# Nanobody variants against an ABM domain-containing protein

The target is a bacterial ABM domain-containing protein.

Target sequence: MIVIAGWIELDPIKRDQGLIDAKPYIDAALEEPGCRAYTWTADVQVSNRIWVYELWDDEDSLAFHFAEAPYKDMGAHLGICGITGSEISKFRVDLEEPVYDPTGTPRADFFTA

Starting nanobody sequence: QVQLVETGGGLVQPGGSLRLSCTASGFLLSEYDLYWVRQAPGKGLEWLSGIYVGDDDESYARSVKGRFTISRDNAKNTLYLQMNSLQPDDTAVYFCVKNTSDFSGVFGTFYWGQGTQVTVSS

The predicted pose of the binder on its target:
Amino acid sequence: MIVIAGWIELDPIKRDQGLIDAKPYIDAALEEPGCRAYTWTADVQVSNRIWVYELWDDEDSLAFHFAEAPYKDMGAHLGICGITGSEISKFRVDLEEPVYDPTGTPRADFFTA
Amino acid sequence: QVQLVETGGGLVQPGGSLRLSCTASGFLLSEYDLYWVRQAPGKGLEWLSGIYVGDDDESYARSVKGRFTISRDNAKNTLYLQMNSLQPDDTAVYFCVKNTSDFSGVFGTFYWGQGTQVTVSS
Repeated sequence: MIVIAGWIELDPIKRDQGLIDAKPYIDAALEEPGCRAYTWTADVQVSNRIWVYELWDDEDSLAFHFAEAPYKDMGAHLGICGITGSEISKFRVDLEEPVYDPTGTPRADFFTA
Repeated sequence: QVQLVETGGGLVQPGGSLRLSCTASGFLLSEYDLYWVRQAPGKGLEWLSGIYVGDDDESYARSVKGRFTISRDNAKNTLYLQMNSLQPDDTAVYFCVKNTSDFSGVFGTFYWGQGTQVTVSS
């Protein structure tokens, strides 16, 4: 399981319309095999920033995404909008569990393994 | 010197067709991702179509899919945009764009042609 998380920055004047116009590429990516989440969200407090969150089943599903049109078209679209910065990373997830235990207590330790 | 020169614009009636050409010099088109982009009067830049390195995969924005066809002739070092079923709101300056980034990523640098005017009116 792979998490992609980070941000990109656009011209603040173009950010909101750029996200609205990105909907076809987001919808197409969500239909790809192994895509569990694909989210590009405006930061309410930083007018030029977009937060990115993606969840992929495995390396094969992510490699398929990188080879396909939705990824390339998003890059072309946002590039023409004018990307001014980015920081995006991938994380390999070996263990996933709830933040809260059955008593509703938040736990910083991993307690189900 | 690196240059992109668009030709083939002009006046056309609604429902008509045009083929735009973009001739490159100073580099090989086959080595770069290439786009067609337009700017309608009083509007922002709109990405229309891309042709991608490797597989020559073609992609289109929803606004032109089914009407426009991007193609490349590597022997002539020329990119084409076949535009069919043209409507008045296709009126714009059309640009050929090279992605110059070694990174088909977030930090791409674009090289632009001067543009060619397309006007669709009765």

Every structure and effect reported here rests on a computed prediction of the interface, not on measurement.

## Mutant 1

The binder mutations modeled here are L to T at position 28, F to D at 103 and F to I at 107, and they appear to enhance predicted binding over the start. In CDR3, F107 only grazes target G85, whereas I107 rests against target G75, where the lack of a side chain exposes the helix surface. Binder S104 also gains a hydrogen bond to target K72, and binder F110 reaches target I80.

Positions 28 (CDR1) and 103 (CDR3) make no stable contact before or after. A better-seated CDR3 may explain the gain, though no single mutation can be credited. This mutant becomes the working design.

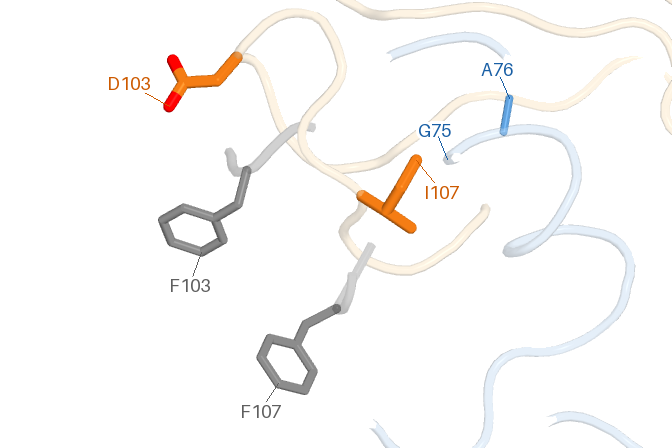
F to I at 107 and F to D at 103 near target G75 and A76, with old side chains gray, new ones orange and target residues blue. Here and below, any dashes link polar atoms that lie close in one sampled model; only those that persist from model to model count as bonds in the text.

## Mutant 2

With D to E at position 55, S to Y at 59, G to T at 105 and I to F at 107, the mutant is predicted to perform far worse than the working design. It has no reliable placement, so its new contacts are unknown. Losing the hydrogen bond from CDR2 residue S59 to target D73 is one possible cause. The mutations are dropped.

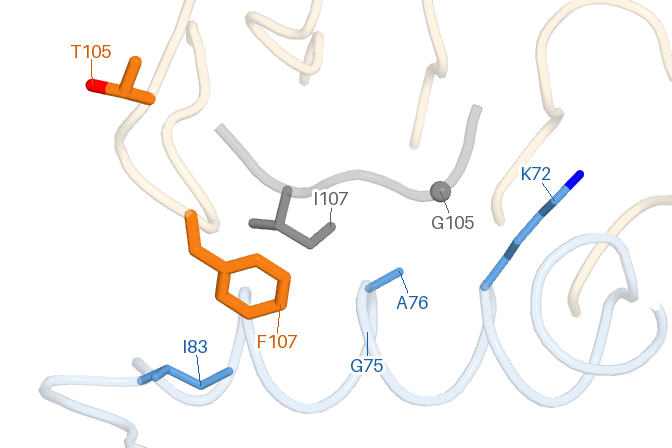
I to F at 107 and G to T at 105, overlaid on the earlier pose near target K72, G75, A76 and I83.

## Mutant 3

After D to G at position 56, I to L at 107, T to P at 109 and F to W at 110, predicted binding deteriorates sharply. In the working design, which stays, F110 lies against target G79 and I80. A larger ring may fit poorly there, or proline may distort CDR3, but the modeled complex is too uncertain to tell.

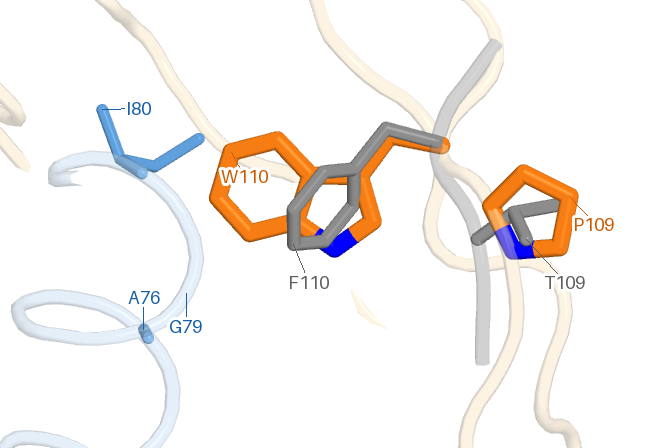
F to W at 110 and T to P at 109, overlaid on the earlier pose near target A76, G79 and I80.

## Mutant 4

Given S to Y at position 104 alone, the binder is expected to hold the target less strongly. The serine's hydrogen bond to target K72 disappears, and the tyrosine finds no lasting partner. Binder I107 also leaves target G75, and binder F110 leaves target I80, although binder Y35 now reaches that isoleucine. In this version of CDR3, the ring seems to unsettle its neighbors for little return, so S104 stays.

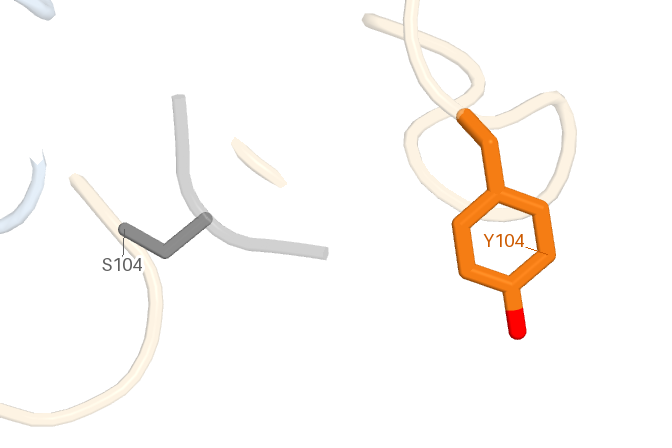
S to Y at 104, with the old binder overlaid on the new pose and no target residue close enough to draw.

## Mutant 5

Modeling L to M at position 34, N to R at 99, D to E at 103 and I to L at 107 suggests poorer binding. Binder residue 107 moves from target G75 to I83, R99 brushes target G75 and A76, and residues 34 and 103 still lack stable contacts.

Binder Y35 gains target I80, but binder F110 loses it, and the bond from binder S104 to target K72 breaks. These losses resemble those in mutant 4 and may again reflect a displaced CDR3. The set is not kept.

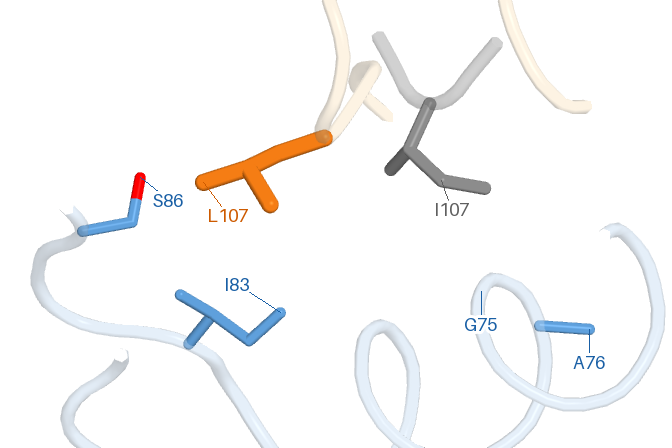
I to L at 107, with target G75, A76, I83 and S86.

## Mutant 6

This model carries Y to H at position 52, S to G at 104 and F to Y at 110, which greatly impair predicted binding. No credible complex forms. In the working design, Y52 of CDR2 lies along target K72 and hydrogen-bonds to target D73, while S104 and F110 hold target K72, G79 and I80. Disturbing these together probably costs too much, and the working design stands.

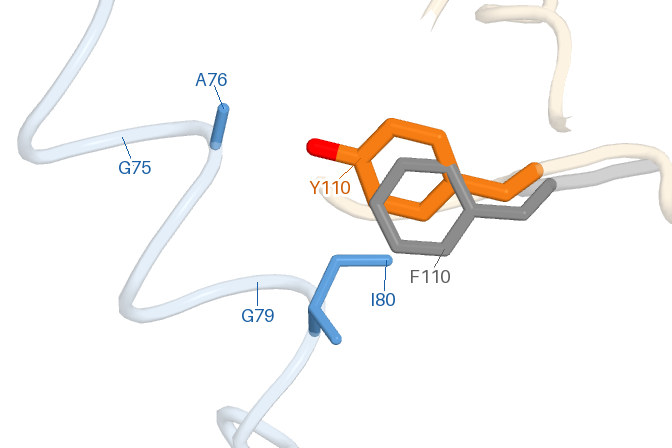
F to Y at 110, overlaid on the earlier pose near target G75, A76, G79 and I80.

## Mutant 7

The mutant with V to P at position 53, S to R at 104 and I to L at 107 fares far worse than the working design in prediction. The binder shifts on the target, R104 does not replace the serine's bond to target K72, and L107 meets target I83 instead of G75. Position 53 has no stable contact either way, though proline could reshape CDR2. Nothing carries forward.

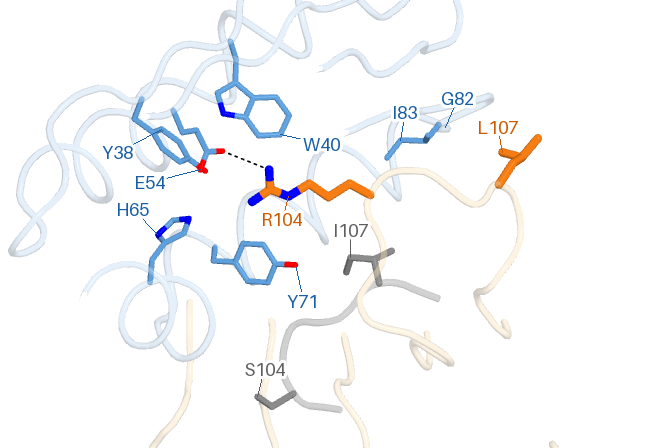
I to L at 107 and S to R at 104, with the old binder overlaid on the new pose near target Y38, W40, Y71 and I83.

## Mutant 8

Following Y to Q at position 35, Y to L at 52 and G to R at 105, computed binding falls steeply and the binder's position becomes uncertain. The mutations remove the rings that cover target A76 (from binder Y35 in CDR1) and K72 (from binder Y52), and leucine cannot keep the hydrogen bond to target D73. These losses plausibly contribute, and the mutant is set aside.

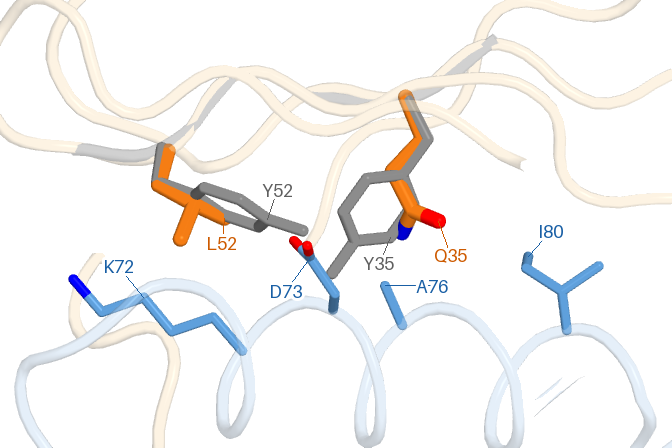
Y to Q at 35 and Y to L at 52, overlaid on the earlier pose near target K72, D73, A76 and I80.

## Mutant 9

If the binder takes Y to W at positions 35 and 52, D to A at 55 and S to Q at 104, it is expected to bind much less strongly. No dependable arrangement emerges. Tryptophan is aromatic but bulkier than tyrosine and lacks its hydroxyl, so it may fit poorly against target K72, D73 and A76. The working design is unchanged.

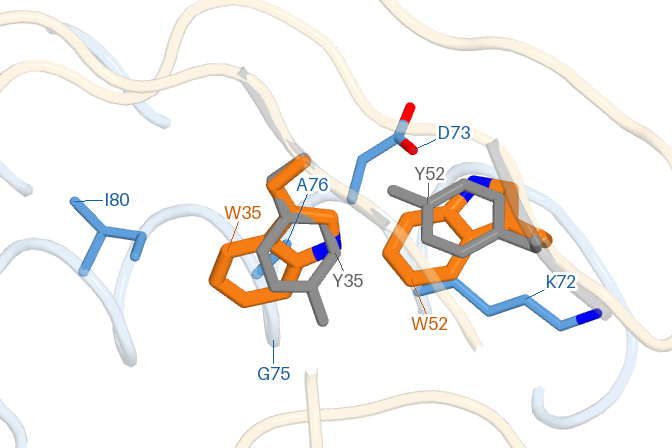
Y to W at 52 and 35, overlaid on the earlier pose near target K72, D73, G75, A76 and I80.

## Mutant 10

Evaluating Y to F at position 35, S to T at 104 and I to A at 107 suggests much poorer predicted binding. The original residues touch target A76, K72 and G75, respectively, and their replacements cannot be placed with confidence. Alanine may be too short to pack, but the two conservative mutations could matter as well. All are dropped.

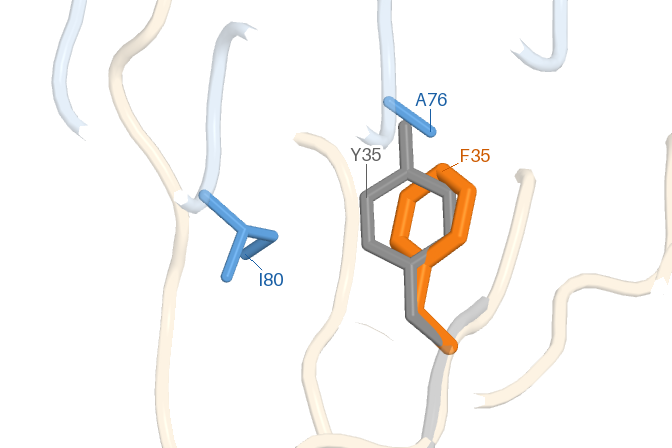
Y to F at 35, overlaid on the earlier pose near target A76 and I80.

## Mutant 11

Modeled together, Y to S at position 52, S to D at 59, S to I at 104 and F to W at 110 appear to impair binding severely. The complex is unresolved, but the chemistry looks unfavorable: D59 puts a negative charge where serine bonds to target D73, and the I104 side chain cannot hydrogen-bond to target K72. The working design remains.

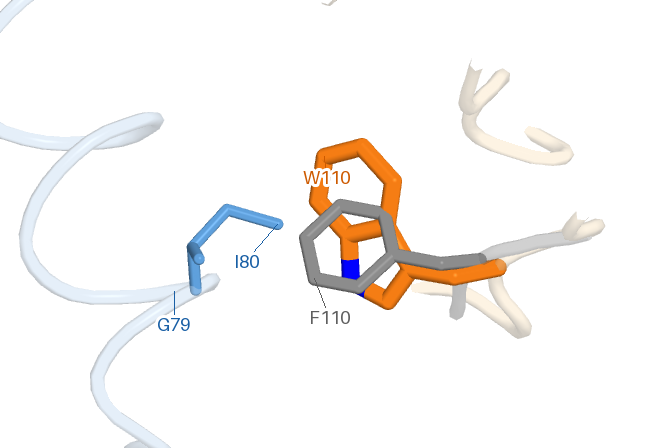
F to W at 110, overlaid on the earlier pose near target G79 and I80.

## Mutant 12

With V to P at position 53, S to R at 104, V to N at 106 and I to L at 107, predicted performance is far below that of the working design. This is mutant 7 plus a mutation at a CDR3 position with no stable target contact. The addition brings no rescue, no trustworthy pose emerges, and the set is discarded.

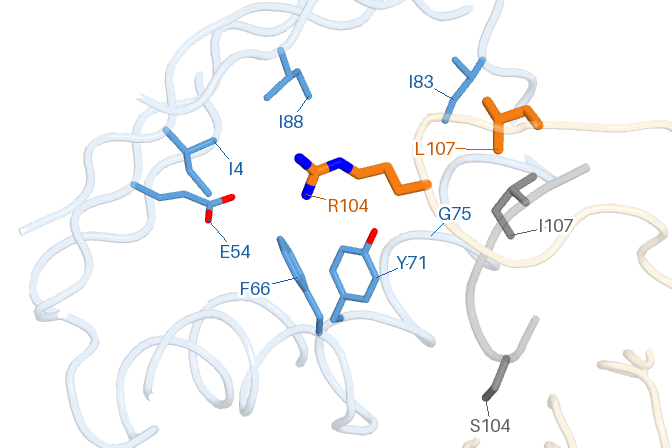
S to R at 104 and I to L at 107, overlaid on the earlier pose near target F66, Y71, G75 and I83.

## Mutant 13

After Y to W at position 52, G to E at 105, I to H at 107 and F to W at 110, modeled binding worsens greatly. The mutations alter residues that engage target K72, D73, G75, G79 and I80, and add a charge where binder G105 skims target Y71 and K72. Without a reliable complex, the causes cannot be separated. None is kept.

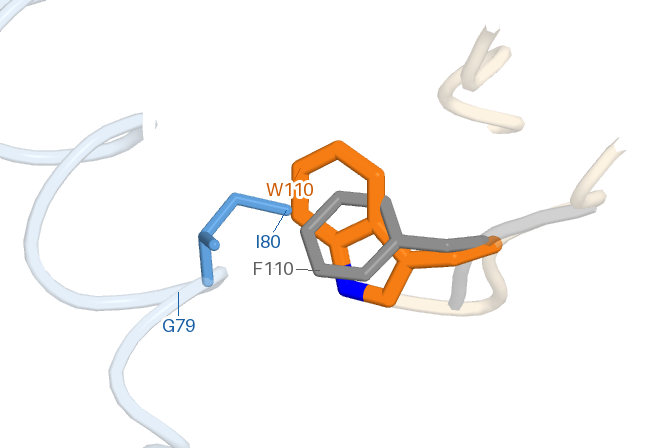
F to W at 110, overlaid on the earlier pose beside target G79 and I80.

## Mutant 14

Here the model has Y to H at position 35, Y to W at 52 and G to A at 105, and predicted binding suffers heavily. The binder finds no convincing placement. As in mutants 8 and 9, both tyrosines facing target K72, D73 and A76 are replaced, which suggests that at least one matters. The working design keeps both, along with G105.

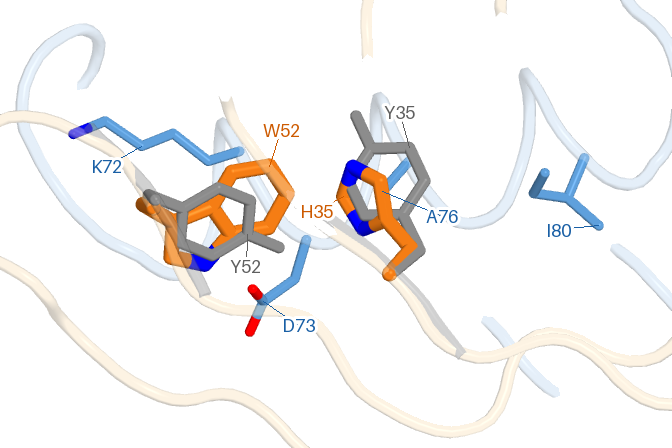
Y to W at 52 and Y to H at 35, overlaid on the earlier pose near target K72, D73, A76 and I80.

## Mutant 15

The mutant carrying Y to E at position 52, S to Q at 59 and F to Y at 110 is predicted to do far worse than the working design. Its contacts are uncertain. Target D73 loses its hydroxyl partners and may repel binder E52, while Y110 brings a polar group toward nonpolar target G79 and I80. It is not carried forward.

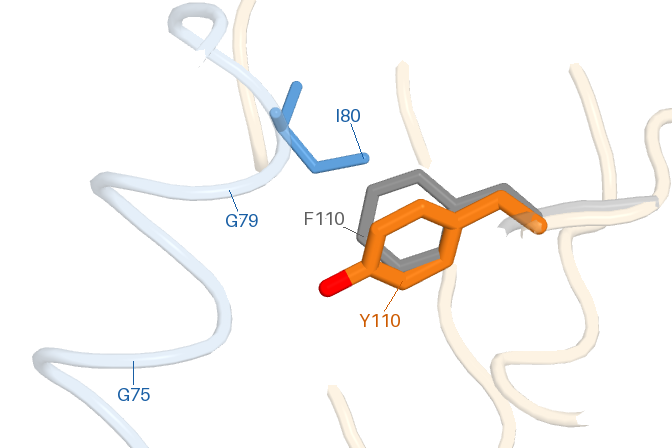
F to Y at 110, overlaid on the earlier pose near target G75, G79 and I80.

## Mutant 16

Following Y to F at position 52, D to S at 55 and S to V at 104, predicted binding declines drastically. Positions 52 and 104 keep roughly their size but lose the hydroxyls suited to target D73 and K72. Those hydrogen bonds may be important in this setting, although no well-defined complex confirms it. The working design stands.

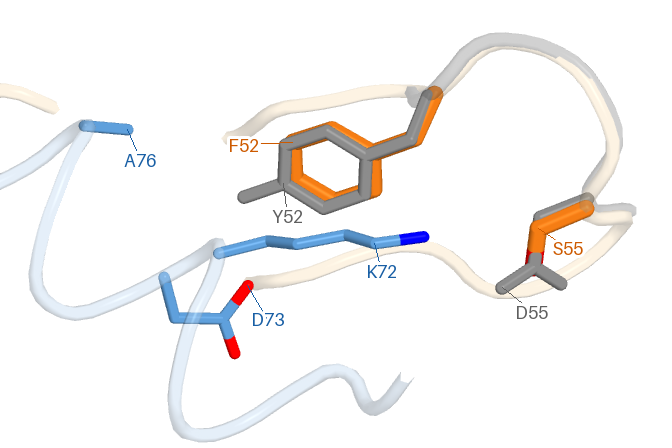
Y to F at 52 and D to S at 55, overlaid on the earlier pose near target K72, D73 and A76.

## Mutant 17

Given D to F at position 55, S to Y at 104, G to F at 105 and I to F at 107, the binder is expected to bind more strongly. Where D55 has no stable contact, F55 covers target A67, E68, A69 and K72. Where G105 only skims the surface, F105 nestles against target W40, Y71, M74 and G75 and makes a backbone hydrogen bond to target S86. This largely nonpolar patch between helix and strand should suit a phenyl ring.

Binder Y104 trades the serine's hydrogen bond for packing against target K72 and G75, and binder F107 moves to target T84 and G85. Elsewhere, binder D33 gains a salt bridge with target K72, and binder Y35 and Y52 add packing against target I80 and D73, respectively.

Y104 alone is unfavorable in mutant 4, so its fit here apparently depends on the accompanying mutations. All four enter the working design.

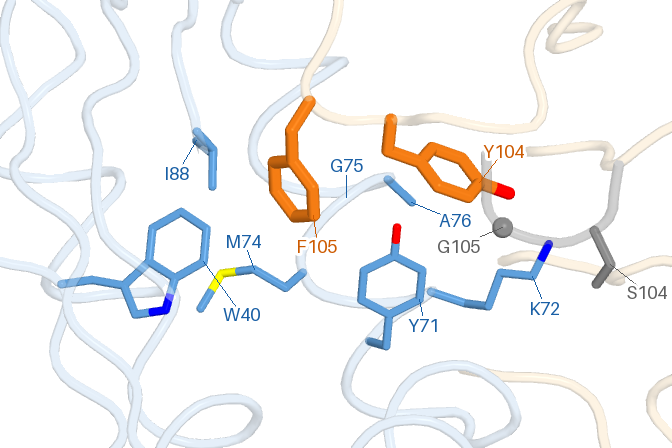
G to F at 105 and S to Y at 104, with the old binder overlaid on the new pose near target W40, Y71, K72, M74 and G75.

## Mutant 18

Modeling N to R at position 99 suggests better binding. In CDR3, N99 has no stable target contact, while the longer arginine lightly touches target G75 and A76. Binder F105 also gains target L78, so the benefit may come indirectly from a better-seated ring. The same mutation is part of the poorer mutant 5, which lacks F105 and has other changes. R99 joins the working design.

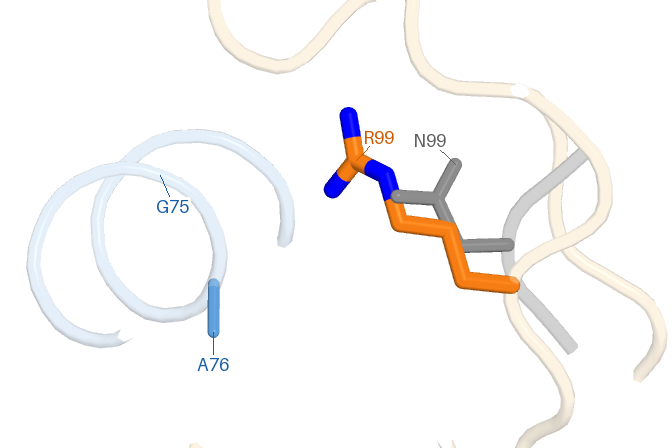
N to R at 99, with target G75 and A76.

## Mutant 19

The mutations modeled here are D to W at position 33, F to D at 55 and F to G at 105, and they appear to weaken predicted binding severely. They remove the charge that pairs with target K72, the ring over target A67 to A69, and the ring against target W40, Y71, M74, G75, L78 and I83. No reliable complex remains, and any of these losses could contribute. The mutations are dropped.

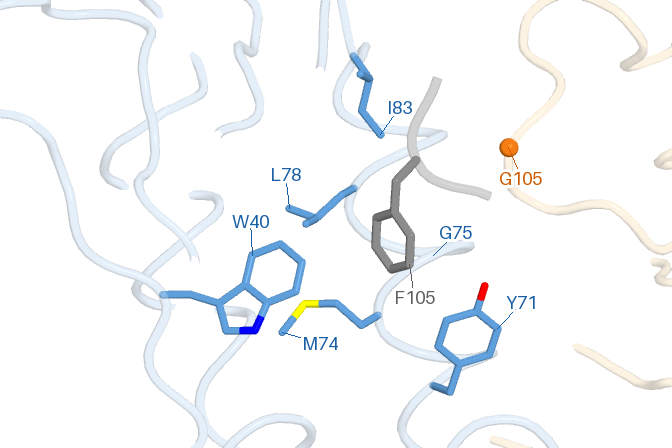
F to G at 105, overlaid on the earlier pose near target W40, Y71, M74, G75, L78 and I83.

## The resulting design and what the target favors

Mutant 18 is the best design overall, with a confidently modeled interface and far better predicted binding than the start. It carries T28, F55, R99, D103, Y104 and F105, with position 107 back at its original F.

Final sequence: QVQLVETGGGLVQPGGSLRLSCTASGFTLSEYDLYWVRQAPGKGLEWLSGIYVGFDDESYARSVKGRFTISRDNAKNTLYLQMNSLQPDDTAVYFCVKRTSDDYFVFGTFYWGQGTQVTVSS

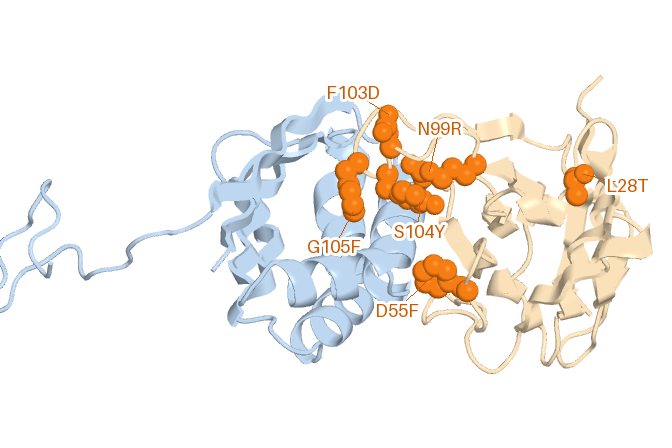
The final complex, with the target pale blue, the binder pale orange and side chains that differ from the start as orange spheres.

The predictions favor a binder that covers the target's helical surface from Y71 to I80 with aromatic and other nonpolar side chains. Binder Y35, F110 and framework residues V37, W47 and W112 surround target I80. Binder F105 reaches the patch around target W40, Y71, M74 and L78, apparently helped by R99, while binder F55 and Y104 extend the cover around target K72. The rings at 55, 104 and 105 are supported as a set with F107, although F107 is not among the final design's stable contacts.

They also favor specific polar partners: an acid at binder position 33 for target K72, and the hydroxyls of binder Y52 and S59 for target D73.

The predictions disfavor Y104 introduced alone, and every combination tried that replaces binder Y35, Y52, S59 or F110, even conservatively. Those four positions are never mutated singly, so keeping them is a precaution. Acidic side chains facing target D73, and prolines at binder position 53 or 109, likewise appear only in mutants with much poorer predicted binding and are best avoided.